# Designing a minibinder against FliS

The target is the flagellar protein FliS from Bacillota, a chaperone for flagellin.

Target sequence: MLNKEEIEKRILSTNEAGLVTILYEAIIDNFEDSIVAIDEKDYNELNYINNNSRDILAELLSTLQGNSEIAKNLKEIYIYINKLLTMGESNKDRTYFEKAIKITMPLKEGFSELEKNIDPKIVTGLTYGKSNLAEYQLKGNKDFKG

Its site is a helical surface where hydrophobic side chains are bordered by lysines and glutamates. A 64-residue minibinder meets it mainly through the binder's third helix.

Starting design: SRKKRLKKLLKKYGKKLPKTEAAEKLKKEAEEIIEEFDDDEEEAEILLKLFDVFFYLIYLANNQ

Co-folded model of the target and the binder:
Amino acid sequence: MLNKEEIEKRILSTNEAGLVTILYEAIIDNFEDSIVAIDEKDYNELNYINNNSRDILAELLSTLQGNSEIAKNLKEIYIYINKLLTMGESNKDRTYFEKAIKITMPLKEGFSELEKNIDPKIVTGLTYGKSNLAEYQLKGNKDFKG
Amino acid sequence: SRKKRLKKLLKKYGKKLPKTEAAEKLKKEAEEIIEEFDDDEEEAEILLKLFDVFFYLIYLANNQ
């Protein structure tokens, strides 16, 4: 579990696969904390933690660009994780967070292997697939200042 | 059962993985995940997507 200063130093020194890995590590820590909150019946803390977890999911979604098969699969996985967070909070049931960890851990490990062993350009293709086409399509987005 | 379908698909995909220590370890982790999951249709569909991503990431990591 990295503190804020360690996370900031790692962000400055790693590649895009490492950034995604950091996000997965952070959300897994939150899932573990949500389990503790349920066990202690601290449901205000559970809500606070889950809101932070949803912010991390939003950041993970922002890393997905284009229409690659992997990007589509990751998006659907993140939507399902959000459903697990909602069900875990609504039912006061730690098993939904245990499932979220089981799903997220392999993703963390896979991106961690990419961080160690692969060119960041290849990982950029995974998360930035059709971003060039998206930018050309966004060229029609009119400047709202002159 | 959906567990049996997932195990069959993992076995099929596992034959396509590189023969590295990392790939073998991750294949075993996938097998453990399947054993622990409920036989739920929505979860099974998510596990299929997870395995697609998982195997692709390992393939990329071991093949430049």

All structures and binding outcomes here are computational estimates, and none has been measured. Each variant is built from and compared with the reference, the best design so far, which is initially the starting design. Changes are always in the binder, and every residue numbered above 64 belongs to the target.

## The third helix and its neighbors

Q: The binder's I46 rests on target I77 and Y80, L50 lies against I77, I103 and L107, and L26 grazes E109. What do L26R, I46E and L50A do together?

A: Computed binding holds about level, and the reference stays. E46 keeps only Y80 and A50 only L107, while R26 meets P106 and forms a salt bridge with E109. This and new salt bridges to target K99 and K102 may offset the lost packing.

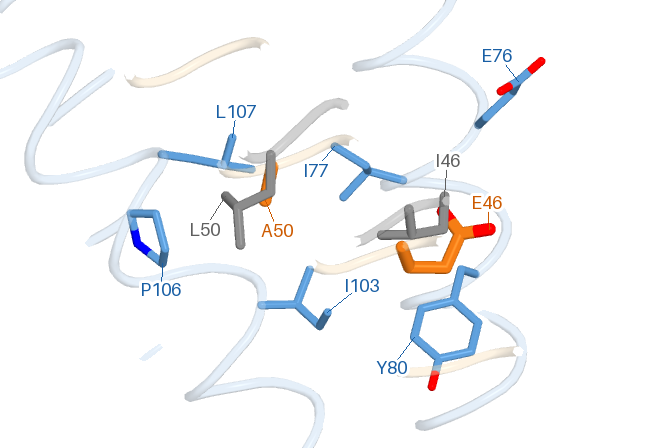
L50A and I46E near target I77, Y80, I103 and L107, with old side chains gray, new ones orange and target residues blue. Only one of the repeated predictions is pictured each time, with dashes for its possible hydrogen bonds; the text counts only contacts that most of the models share.

Q: What follows from I46R, L57N and A61V? I46 contacts target I77 and Y80, L57 covers G110, F111 and L114, and A61 meets E113 and L114.

A: The variant is predicted to bind far worse and cannot be placed reliably on the target. Polar side chains on two hydrophobic patches are a plausible cause, though no change is isolated.

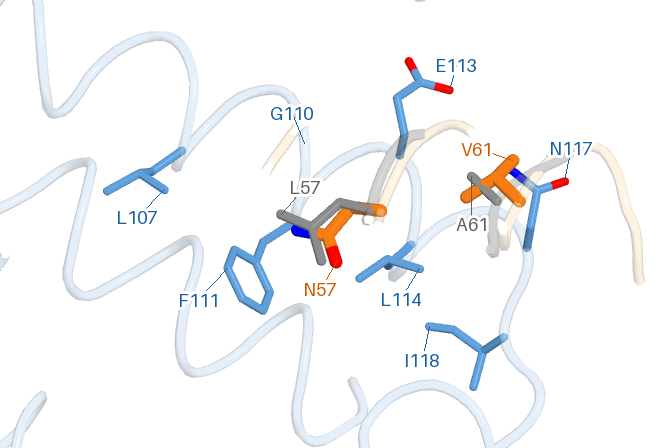
L57N and A61V beside target G110, F111, E113 and L114.

Q: A22 lies at the edge of target E113, E42 touches Y80 and pairs with K83, and L57 covers G110, F111 and L114. How do A22K, E42K and L57F fare?

A: Computed binding goes down. F57 keeps leucine's partners and adds L126. K22 pairs with E113 but approaches the positive K116, and K42 loses the bridge to K83. The charge penalties may outweigh the gains.

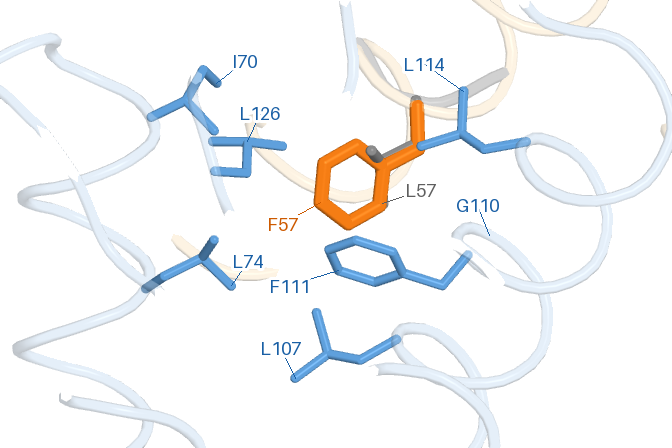
L57F among target G110, F111, L114 and L126.

Q: Consider I33M, E43K and L50F. I33 skims target K102 and P106, E43 pairs with K99, and L50 contacts I77, I103 and L107. Which way does the prediction go?

A: This is expected to be a weaker binder. M33 remains peripheral, K43 faces the like charge of K99, and F50 trades I77 and I103 for P106. Both repulsion and an ill-fitting ring could contribute.

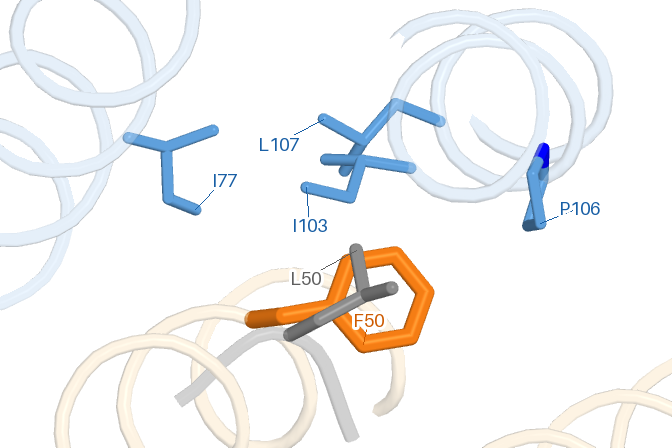
L50F with target I77, I103, P106 and L107.

Q: E42 meets target Y80 and K83, L50 sits among I77, I103 and L107, and Y56 leans on I70. What about E42D, L50M and Y56K?

A: The set is computed to be highly unfavorable, with no dependable bound arrangement to inspect. The shorter aspartate might struggle to reach K83, and lysine may suit the nonpolar I70 poorly.

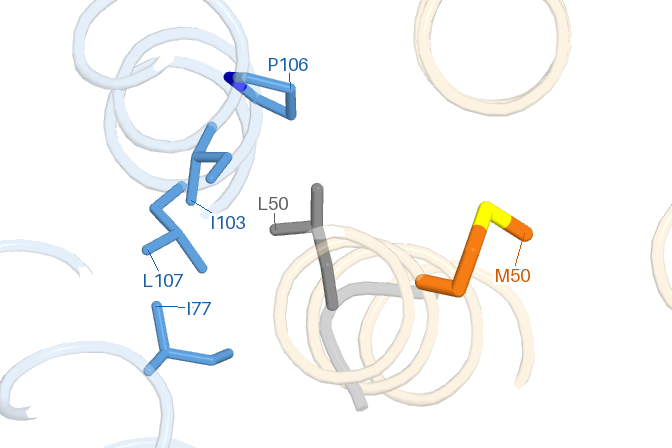
L50M, laid onto the earlier design's pose, near target I77, I103, P106 and L107.

## Around target P106 and I70

Q: D52 brushes target I70 and N73, F54 rests on P106, and A61 meets E113 and L114. What is the effect of D52P, F54I and A61L?

A: The combination is predicted to be neutral and is not kept. I54 and L61 retain their predecessors' partners, and P52 stays marginal. Proline usually strains a helix, and the contacts do not explain why it is tolerated here.

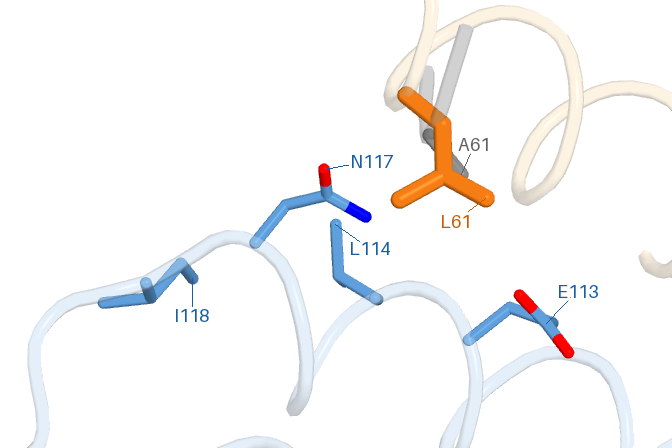
A61L beside target E113, L114, N117 and I118.

Q: E36 pairs with target K102, F37 has no lasting target contact, and F54 touches P106. How do E36F, F37D and F54V compare?

A: Computed binding is essentially unchanged, so the reference stands. Neither F36 nor D37 engages the target, while V54 reaches P106 and L107. The bridge from position 36 and the ring at 54 both appear dispensable.

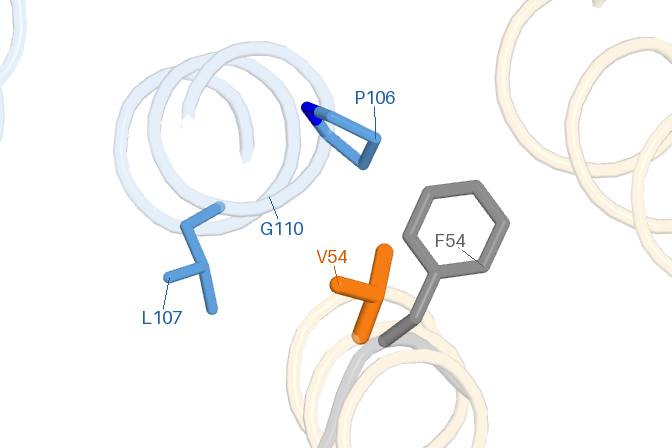
F54V near target P106, L107 and G110.

Q: D52 only skims target I70 and N73, F54 lies on P106, and N62 has no stable partner. What happens with D52Y, F54M and N62H?

A: Computed binding goes up, and this variant becomes the reference. Y52 lies against E69 and I70, M54 keeps P106, and H62 hydrogen-bonds to E113. Bringing two nearly idle positions into the interface probably helps, though their shares cannot be separated.

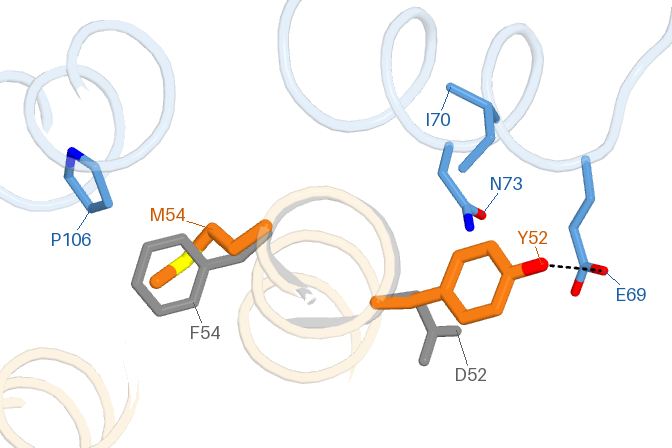
D52Y and F54M with target E69, I70, N73 and P106.

Q: G14, in the first helix, makes no regular contact with the target, while Y56 touches I70. What do G14A and Y56M bring?

A: The pair is predicted to be beneficial, and both are carried forward. M56 still touches I70 and A14 gains no partner, so the contacts offer little explanation. Alanine may stabilize the helix, or flexible methionine may fit I70 more easily.

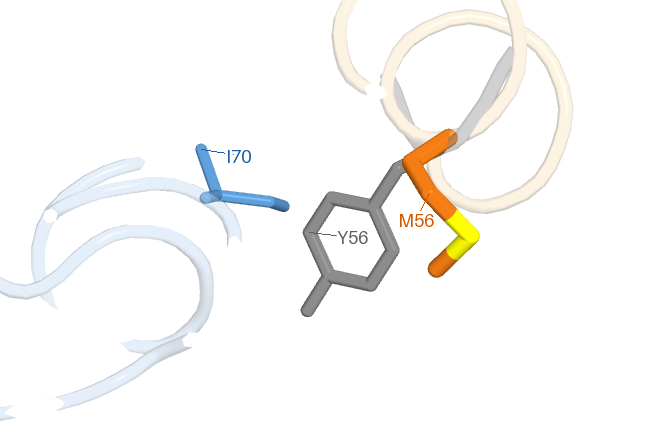
Y56M beside target I70.

## The second helix alongside the third

Q: In this reference, L26 rests on target P106, and L10 has no consistent target contact. How do L10A and L26Q turn out?

A: The variant is predicted to bind worse. Q26 hydrogen-bonds to the backbone of P106, and A10 remains outside the interface. Shortening L10 may weaken the binder's own fold, but the pair does not establish that.

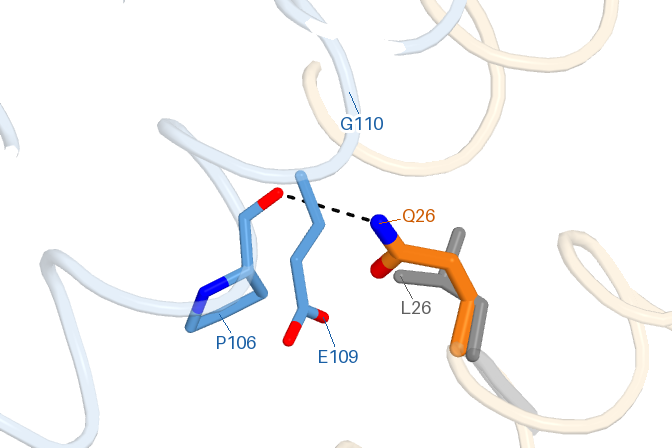
L26Q near target P106, E109 and G110.

Q: I33 grazes target K102 and P106, M54 contacts P106, and M56 contacts I70. What results from I33L, M54Y and M56Y?

A: Computed binding drops sharply. All three positions keep their partners, leaving the cause unclear. Two rigid tyrosines may fit less comfortably than the methionines.

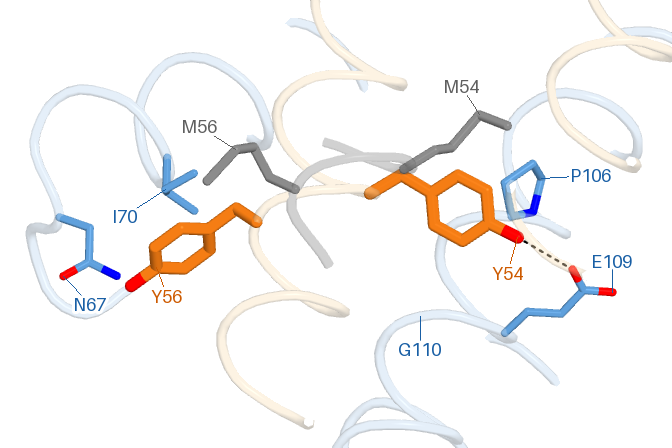
M56Y and M54Y with target N67, I70, P106 and E109.

Q: K25 forms a salt bridge with target E109, L50 occupies the I77, I103 and L107 patch, and H62 now only brushes E113. What of K25R, L50F and H62K?

A: Together they are predicted to be strongly deleterious. R25 and K62 hold no target residue, and F50 gains P106 but loses I77. As in the earlier L50F variant, the binder's I46 also leaves I77, suggesting that the ring disturbs neighboring packing.

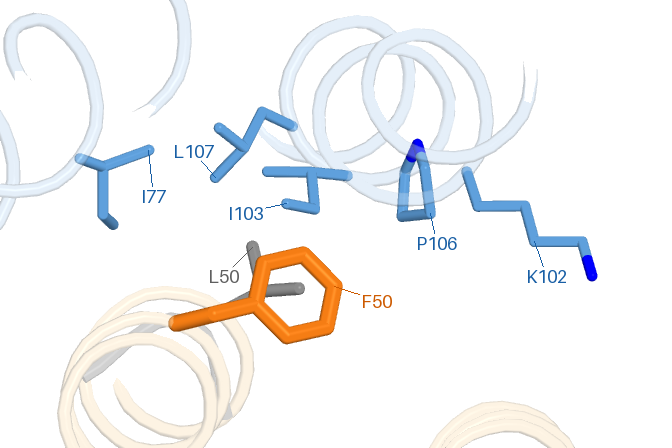
L50F among target I77, I103, P106 and L107.

Q: L26 touches target P106, E29 sits near the similarly charged E109, and I33 skims K102 and P106. What do L26Q, E29R and I33L do?

A: This variant is expected to be a stronger binder and becomes the reference. Q26 hydrogen-bonds to the P106 backbone, L33 settles against K102, and R29 lies along M105 and P106 while pairing with E109. Turning repulsion into attraction is a likely reason, although the three changes arrive together.

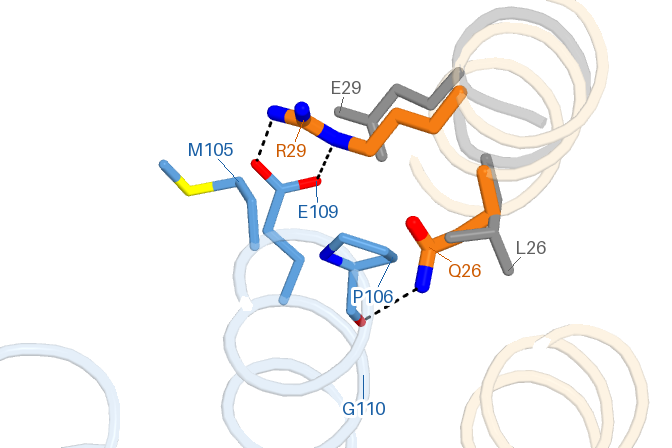
E29R and L26Q beside target M105, P106 and E109.

Q: Q26 bonds to the backbone of target P106, Y52 covers E69 and I70, and Q64 just reaches N117. How do Q26L, Y52L and Q64N fare?

A: Computed binding falls a long way. L26 touches P106 without the hydrogen bond, L52 merely grazes I70 and N73, and N64 stays marginal. The binder's H62 also loses its bond to E113. Losses on both helices probably add up.

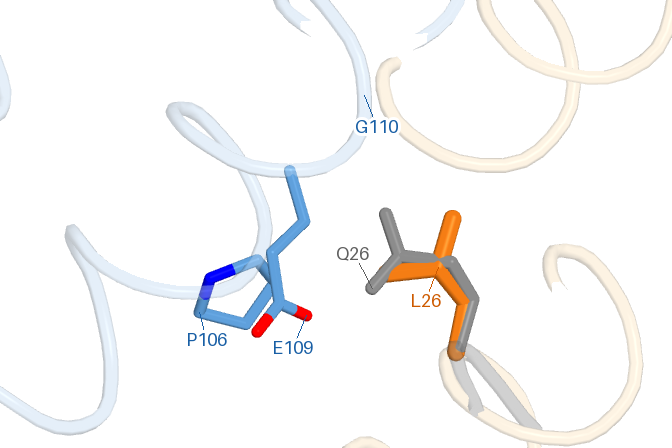
Q26L with target P106, E109 and G110.

Q: V53 nestles among target I70, N73, L74 and L107, and Q26 bonds to P106. What is predicted for Q26R and V53H?

A: The design is expected to be a much weaker binder, and its position on the target is uncertain. Arginine at 26 appears earlier in a neutral variant, so suspicion falls more on the larger, polar histidine in valine's mostly hydrophobic niche. Losing Q26 may also matter.

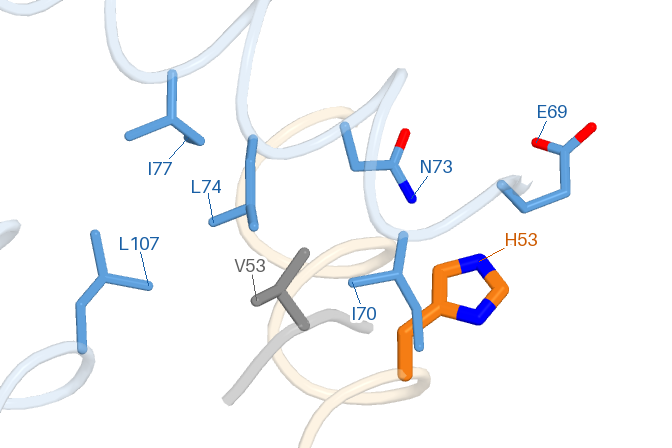
V53H among target I70, N73, L74 and L107.

Q: Take Q26W, Y52H and I58S, where Q26 bonds to target P106, Y52 lies on E69 and I70, and I58 touches E113. What follows?

A: The changes are computed to be unfavorable. H52 keeps tyrosine's partners and adds a hydrogen bond to N73, but W26 and S58 both disengage. Those losses seem to exceed the gain.

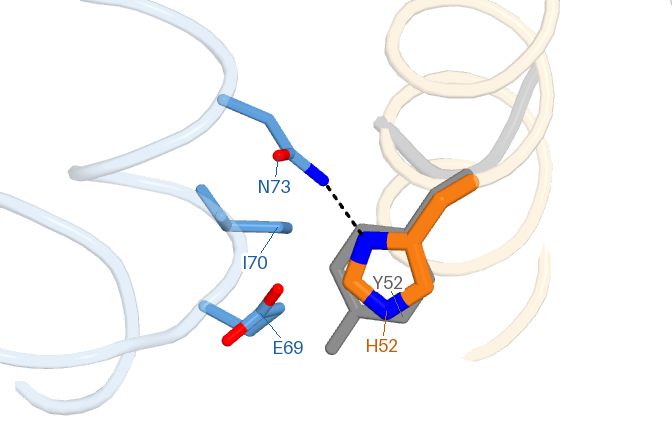
Y52H near target E69, I70 and N73.

Q: Q26 and H62 hydrogen-bond to target P106 and E113 respectively, and R29 pairs with E109. Where do Q26A, R29E and H62F lead?

A: Computed binding declines. A26 loses contact, E29 again sets a negative charge beside E109, and F62 only skims E113 and N117. Removing these polar interactions together plausibly accounts for the result.

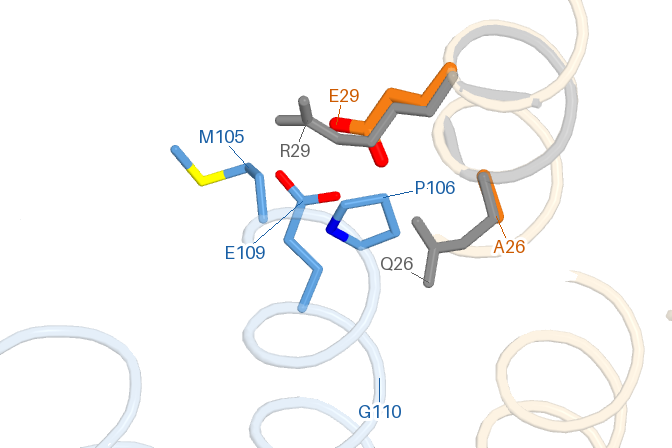
R29E and Q26A with target M105, P106 and E109.

Q: A22 touches target E113, R29 spans M105, P106 and E109, and L33 rests on K102. What about A22L, R29S and L33Q?

A: The variant is predicted to bind worse. L22 keeps E113 and Q33 adds a hydrogen bond to the K102 backbone, but S29 scarcely reaches P106. The new bond apparently cannot replace arginine's packing and salt bridge.

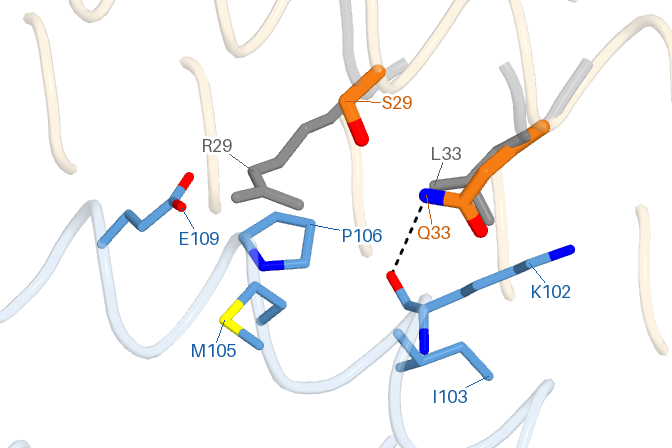
R29S and L33Q beside target K102, M105, P106 and E109.

## The whole interface

The best design carries G14A, L26Q, E29R, I33L, D52Y, F54M, Y56M and N62H. It is predicted to bind far better than the start, and its interface is modelled with confidence.

Final design: SRKKRLKKLLKKYAKKLPKTEAAEKQKKRAEELIEEFDDDEEEAEILLKLFYVMFMLIYLAHNQ

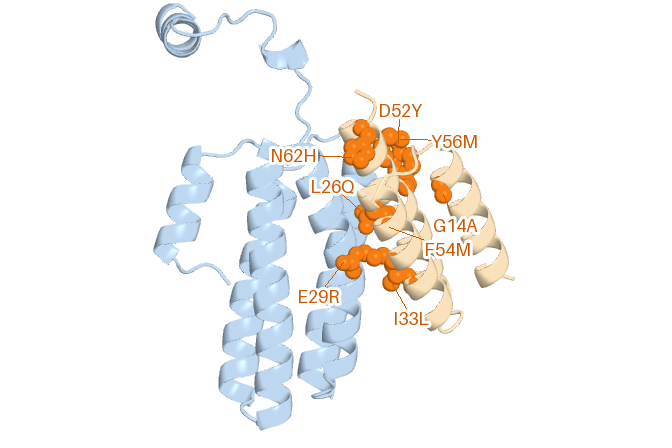
The final complex, with the target pale blue, the binder pale orange and side chains that differ from the start as orange spheres.

The predictions favor a hydrophobic stripe on the binder's third helix: I46 against target I77 and Y80, modestly sized L50 and V53 around L107, and L57 over G110 and F111. Beside it, they favor a ring at 52 against E69 and I70, and methionine at 56. Position 54 accepts several nonpolar side chains.

Around the stripe, the favored design matches the target's polar groups. Binder R29 pairs with E109, E42 with K83 and E43 with K99, while Q26 hydrogen-bonds to the P106 backbone and H62 to E113.

Because changes come in groups, each single-position preference is an inference. With that caution, the predictions argue against like charges facing target K83, K99 or E109, phenylalanine at 50, tyrosines at both 54 and 56, and polar replacements such as histidine at 53, lysine at 56 or asparagine at 57.